Stepwise mutation of a minibinder against a YcfA-like protein

The target is a YcfA-like protein from Bacillota.

Target sequence: MGKFEKLLKRFNQHPVPLDISYQEAARLLLVIGCSMRKRSGSHRVFTYLGYSKLIVLMENENLRPYQVQDIKDLLKYIGIKAR

Starting binder sequence: GEEEEEEEEEEDREMKRDFARLLLSQLKEDDFDKMSDKEIIRDNFIPAVWLMNNAGLSDRDKRELRRLIREGNGREFIKLMMRLAREIAEEEDE

This is the structural model for those sequences.
């Protein structure tokens, strides 16, 4: 099982994981084709062509549950299935 | 440092290959015989955009992919998609 698939499975864990780092999440978002812009402070804003919702992460912080869900929603929009 | 950048670039390439393998496996599992050409293109348009941006495609391949989408030729579109995804998945070290 490759690194992307392993990380994808972590996003789909129940209960929602609290240990996904910014670096892991950002790498996944960039690999699937997001663009990133820096905003004030540690805010990092990820956008995806054709998708209306912004994904906002905080550099050097683990993802909060709502951020995990936001990324799962984007993956569903793209059509990526987790096993 | 230089070692950290090299590791991060290698991880990025590995994740791209793994994403392409996942895309290819999903394409192989779909029953396209039960789908119209329009449904095939609609459901796979976003992955096609990803391939055009990430597969290092020649201008000819990009034009062919766009032509198949414009013409609604879902069957040939998906064949091209599978080839391109396989090429990315196998780019390093077969």

All structures and effects on binding described here come from computed models of the complex, not from measurement.

Step 1. The binder mutations D12→S + F19→N score far below the starting design, which remains the running best. Originally, D12 forms a salt bridge with target R27, and F19 lies against target F4, I32 and I80; the variant cannot be placed reliably on the target. A polar amide probably suits that hydrophobic patch poorly, but the effects of the two mutations are not separated.

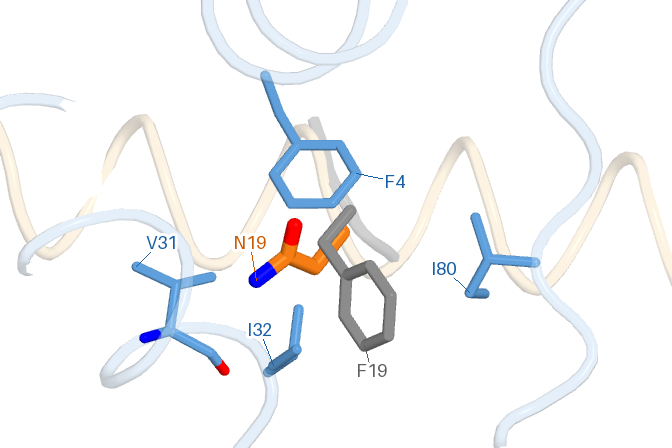
F19→N, overlaid on the earlier design's pose, with the old side chain in gray, the new one in orange and target F4, V31, I32 and I80 in blue. Throughout, dashed lines are the polar contacts of just the one model drawn; the text follows the consensus of the predictions, so the two can differ.

Step 2. E14→W ranks far lower than the running best. E14, on binder helix 1, only grazes target K3, yet with tryptophan the model finds no dependable binding mode. Losing a negative charge near the lysine may contribute, though so light a contact does not explain the size of the drop.

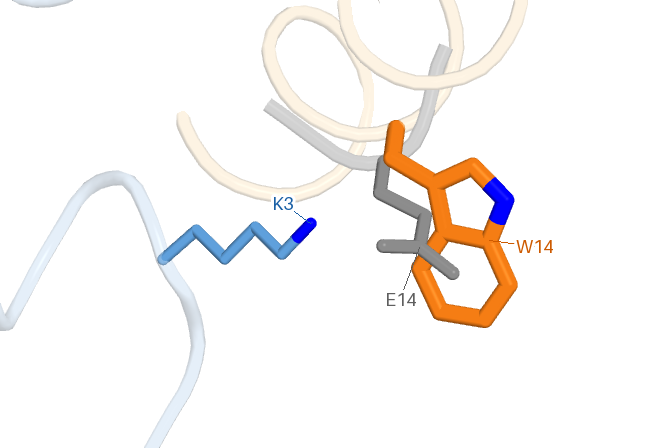
E14→W beside target K3.

Step 3. I46→H scores above the starting design and becomes the running best. On binder helix 2, isoleucine touches target Y48, Y77 and I78. Histidine keeps Y77 and I78, while binder Q26 gains contact with target I80. A compact, polar ring may suit this tyrosine-lined surface, or the benefit may arise indirectly through Q26.

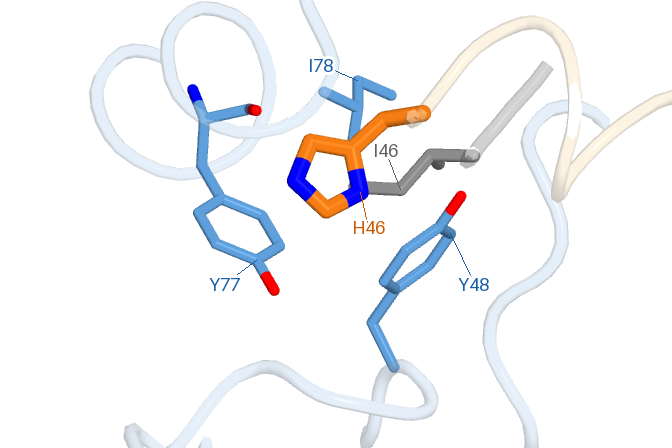
I46→H with target Y48, Y77 and I78.

Step 4. With E11→Q + Q26→Y, both on helix 1, predicted affinity falls. Q11 still touches target R27, but a hydrogen bond to it replaces the salt bridges to target K3 and R27. Y26 keeps target I80 and the hydrogen bond to the K81 backbone and reaches R83, but loses the bond to the G79 backbone. Either loss of polar pairing could be responsible.

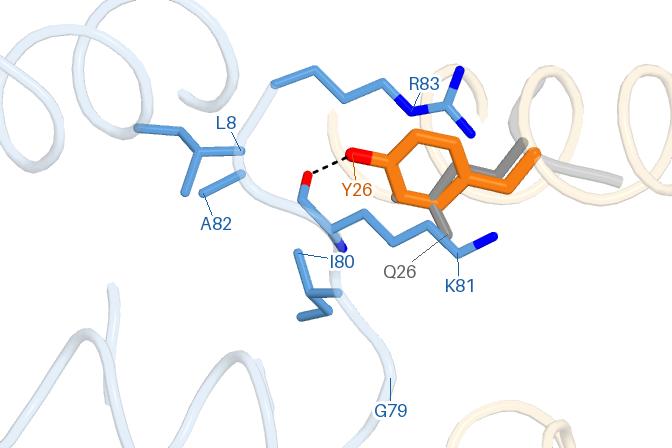
Q26→Y near target L8 and the segment from G79 to R83.

Step 5. H46→W underperforms the running best in silico. Tryptophan retains target I78 but exchanges Y77 for Y48, and binder Q26 loses its contact with target I80. The larger ring appears to sit differently, at some cost to the neighboring fit.

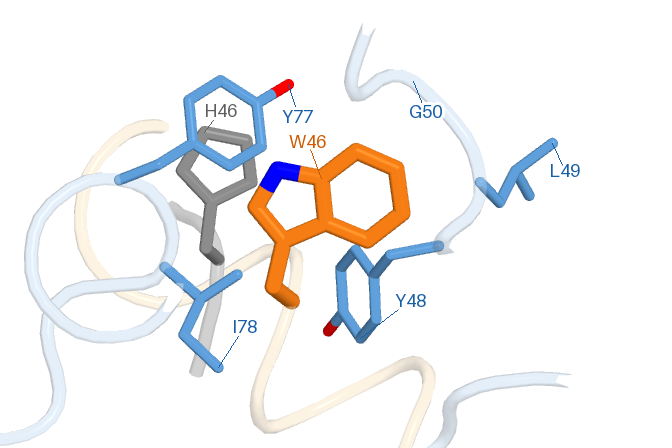
H46→W among target Y48, L49, G50, Y77 and I78.

Step 6. D18→L is strongly disfavored by the calculation. D18, on helix 1, rests against target G2 and F4 and hydrogen-bonds to the backbone of F4 and E5, whereas the leucine variant has no well-defined placement. Aspartate plausibly caps the exposed amide groups at the start of the target helix, which a hydrocarbon side chain cannot do.

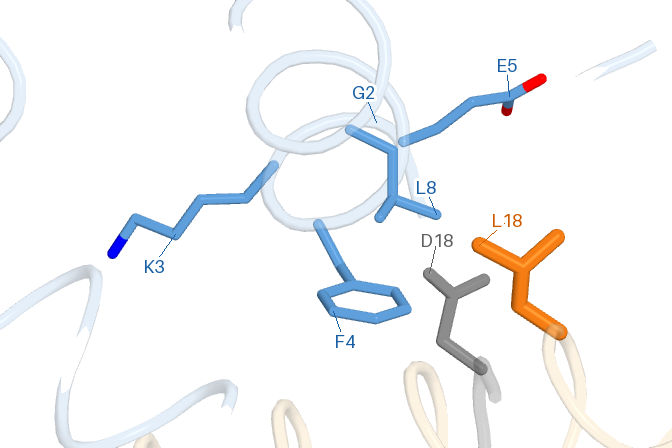
D18→L with target G2, K3, F4, E5 and L8.

Step 7. W50→N scores far below the running best. From helix 2, W50 hydrogen-bonds to the backbone of target V31 and lies against I32. With asparagine, no convincing complex is predicted. Its amide can donate a hydrogen bond, but probably lacks the reach and nonpolar surface of the indole.

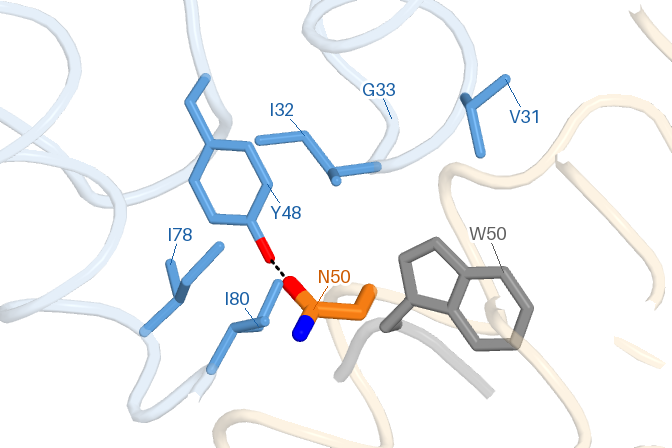
W50→N near target V31, I32, G33, Y48, I78 and I80.

Step 8. For W50→Y, predicted affinity falls sharply. Where tryptophan engages target V31 and I32, tyrosine leaves the binder's position uncertain. An aromatic ring with a donor group is thus not enough in the model, suggesting that the shape of the indole and the direction of its NH matter.

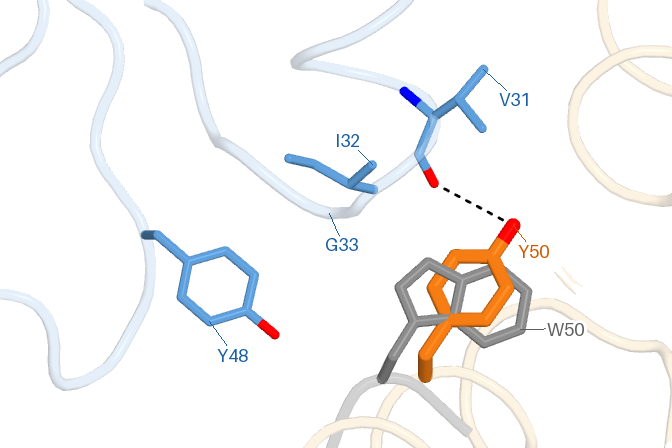
W50→Y beside target V31, I32, G33 and Y48.

Step 9. Q26→A ranks far lower than the running best. Glutamine hydrogen-bonds to the backbone of target G79 and K81 and leans on I80 and K81; the alanine variant does not dock reliably. A methyl group cannot make those bonds, so the mutation likely removes an anchor on the target's C-terminal loop.

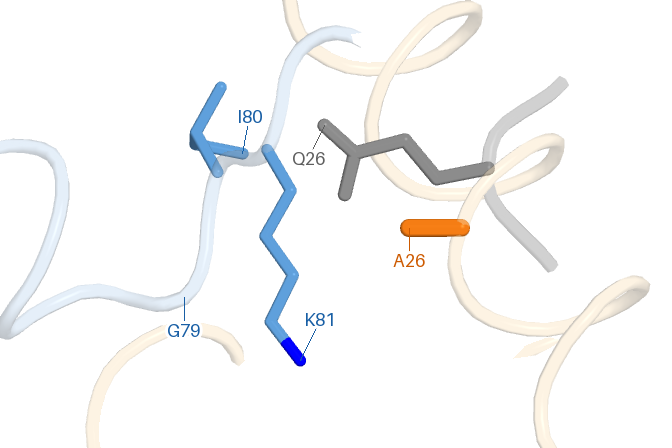
Q26→A with target G79, I80 and K81.

Step 10. E14→L + F19→M is disfavored by the calculation. L14 makes no lasting contact where glutamate brushed target K3. M19 keeps target F4, I32 and I80 but not V31, and binder Q26 parts from target I80. A flexible chain may fill the hydrophobic patch less well than a ring, although the change at position 14 could also account for the result.

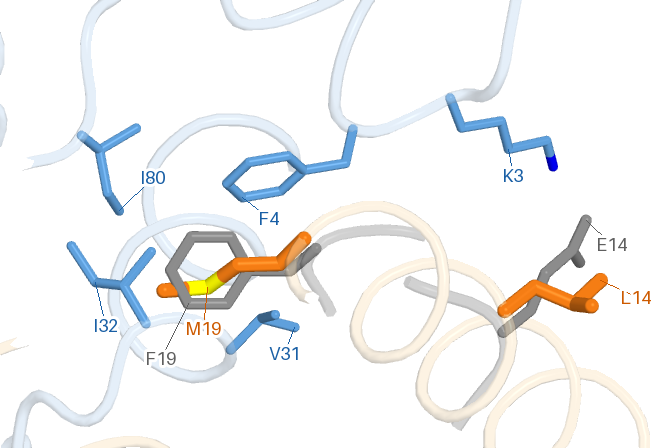
E14→L + F19→M with target K3, F4, V31, I32 and I80.

Step 11. H46→Y scores below the running best. Tyrosine hydrogen-bonds to the backbone of target I32 and touches Y48 and I78, but gives up Y77. Elsewhere, binder M15 gains target K3, while binder Q26 loses target I80 and its bond to the G79 backbone. As with tryptophan in step 5, a larger ring seems to cost more at Y77 and the nearby loop than its new contacts return.

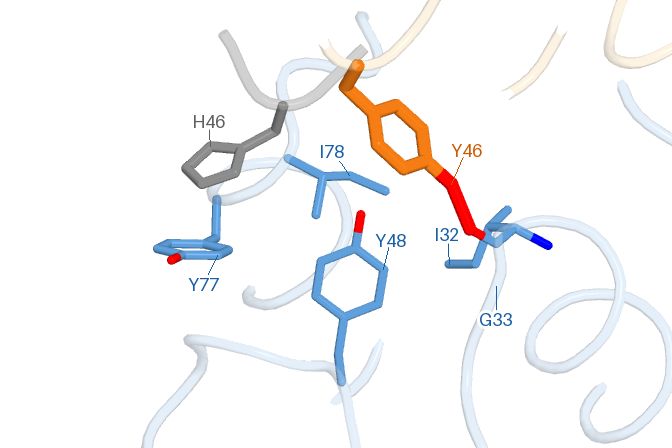
H46→Y among target I32, G33, Y48, Y77 and I78.

Step 12. H46→F + W50→L underperforms in silico by a wide margin. The running best holds target Y77 and I78 through H46, and target V31 and I32 through W50; the variant yields no trustworthy arrangement. Steps 7 and 8 suggest that losing W50 could suffice, leaving the effect of F46 unknown.

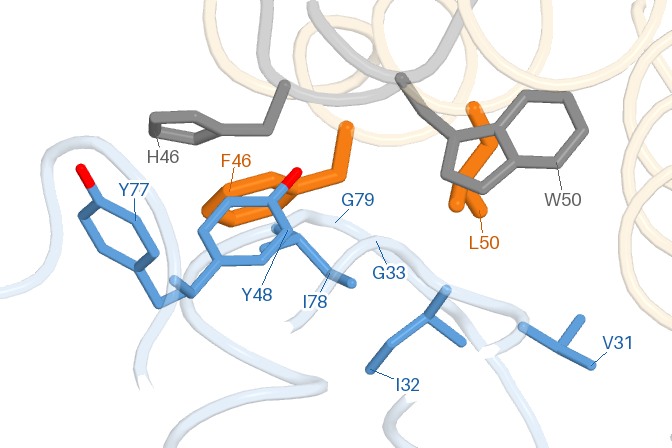
H46→F + W50→L, overlaid on the earlier design's pose, with target V31, I32, Y48, Y77 and I78.

Step 13. N53→Q ranks higher and joins H46 in the running best. Neither asparagine nor glutamine makes a persistent target contact from this helix 2 position, so the contacts do not explain the gain. The greater helix propensity of glutamine is one possible cause.

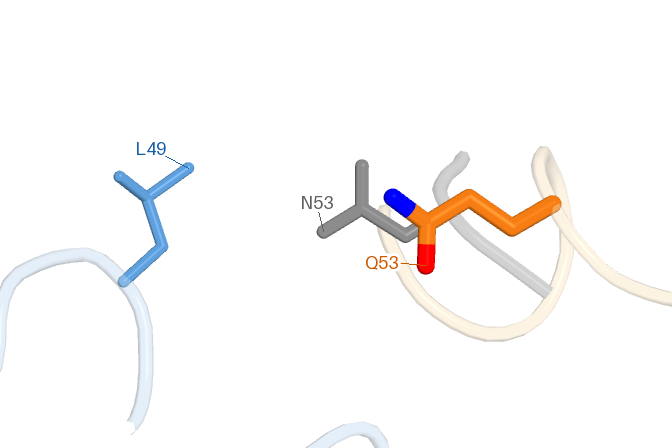
N53→Q with target L49.

Step 14. With F19→Y + L22→F, predicted affinity rises, and both mutations are carried forward. Y19 keeps target F4, I32 and I80 and adds V31, which phenylalanine reaches in only some models. One helical turn away, F22 keeps leucine's contacts with target F4, E5 and L8 and extends to I80. The larger side chains probably cover the hydrophobic patch more fully, but neither can be credited alone.

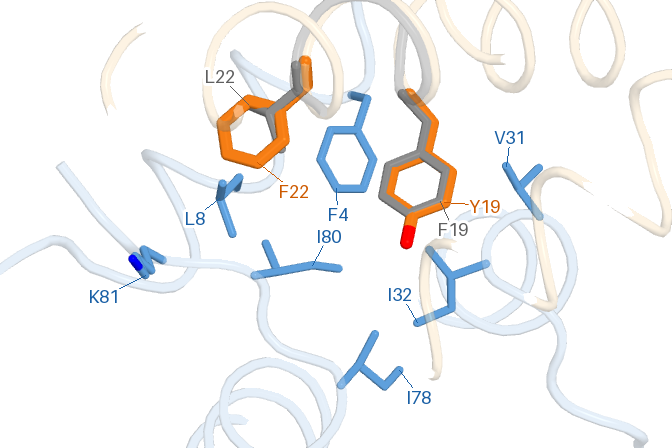
F19→Y + L22→F against target F4, L8, V31, I32 and I80.

Step 15. E14→W, applied to the updated running best, scores below it. Here E14 forms a salt bridge with target K3, which tryptophan merely lies against. Binder K16 gains target V31, and binder D18 loses its hydrogen bonds to the backbone of target F4 and E5. The penalty is smaller than in step 2, but both results fit a preference for an acidic side chain near K3.

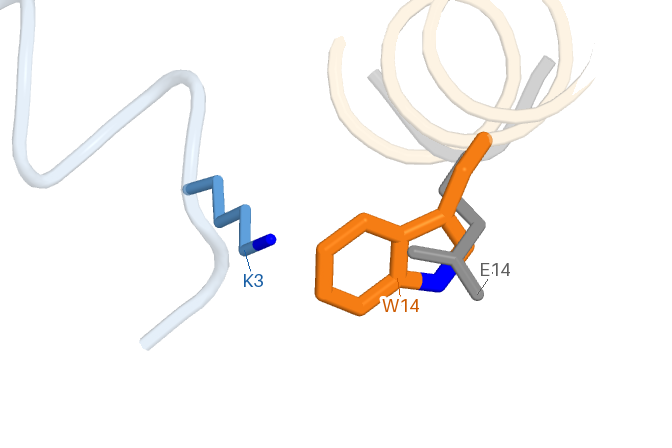
E14→W next to target K3.

Step 16. D12→I outperforms the running best in silico and is retained. The salt bridge to target R27 gives way to glancing contacts with R27, L30 and V31, while binder E14 settles against target K3 and binder K16 against target V31. Isoleucine may better suit this partly nonpolar edge, or the binder helix itself. Binder D18 loses the same hydrogen bonds as in step 15, so that loss need not lower a design's rank.

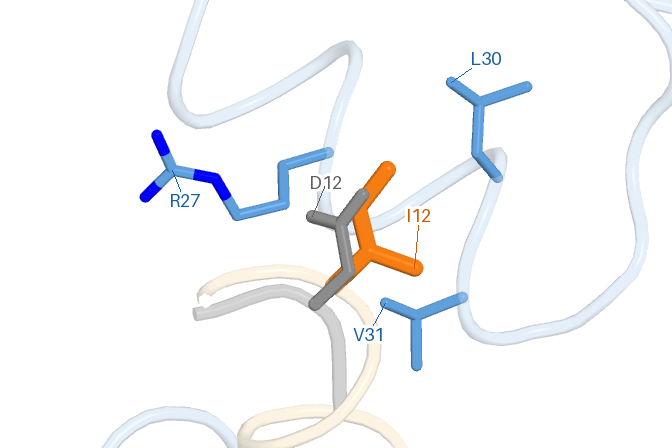
D12→I beside target R27, L30 and V31.

Step 17. F22→A ranks lower than the running best. Phenylalanine spans target F4, E5, L8, I80 and R83, whereas alanine reaches only F4 and E5. Bulk here appears useful for bridging the target's first helix and its C-terminal loop.

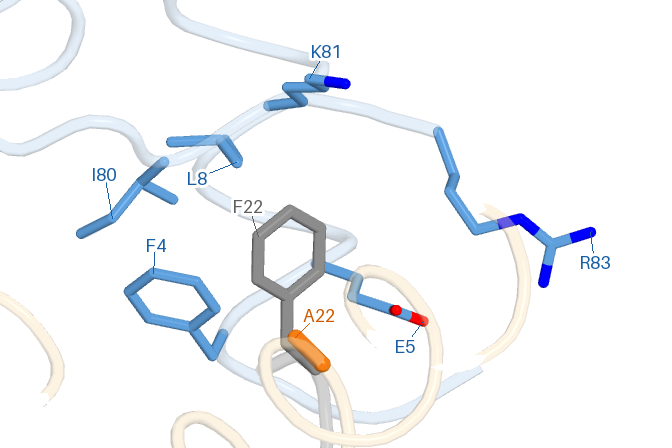
F22→A with target F4, E5, L8, I80, K81 and R83.

The best design overall is that of step 16, carrying D12→I + F19→Y + L22→F + I46→H + N53→Q. It scores far above the starting design, and its interface is predicted with confidence.

Final binder sequence: GEEEEEEEEEEIREMKRDYARFLLSQLKEDDFDKMSDKEIIRDNFHPAVWLMQNAGLSDRDKRELRRLIREGNGREFIKLMMRLAREIAEEEDE

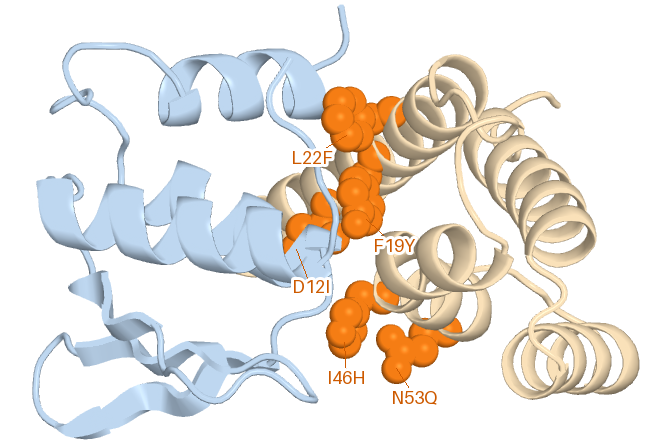
The whole final complex, with the target in pale blue, the binder in pale orange and side chains that differ from the start as orange spheres.

Against this target, the predictions favor large, mostly nonpolar side chains over the patch formed by target F4, L8, V31, I32 and I80, supplied here by binder M15, Y19 and F22. Around them, they favor side chains that hydrogen-bond to the target backbone: W50 to target V31, Q26 to target G79 and K81, and D18 to the start of the target's first helix, at K3 in the final model. Each single replacement tried at these three positions is strongly disfavored, even tyrosine for tryptophan. At binder position 46, histidine is preferred to isoleucine, tyrosine and tryptophan; in the final model it touches target Y48, Y77 and I78 and hydrogen-bonds to Y77.

At the rim, the favored design meets basic target residues with acidic ones: binder E11 and E14 pair with target K3, while binder E8, E29 and D30, none of them tested by mutation, pair with target R27, R83 and K81, respectively. Not every salt bridge is worth keeping, since isoleucine ranks higher than aspartate at binder position 12, and not every gain needs a contact, as binder Q53 shows. The calculations argue against removing the binder's backbone-binding side chains, shrinking position 22, placing tryptophan at position 14 or enlarging the ring at position 46.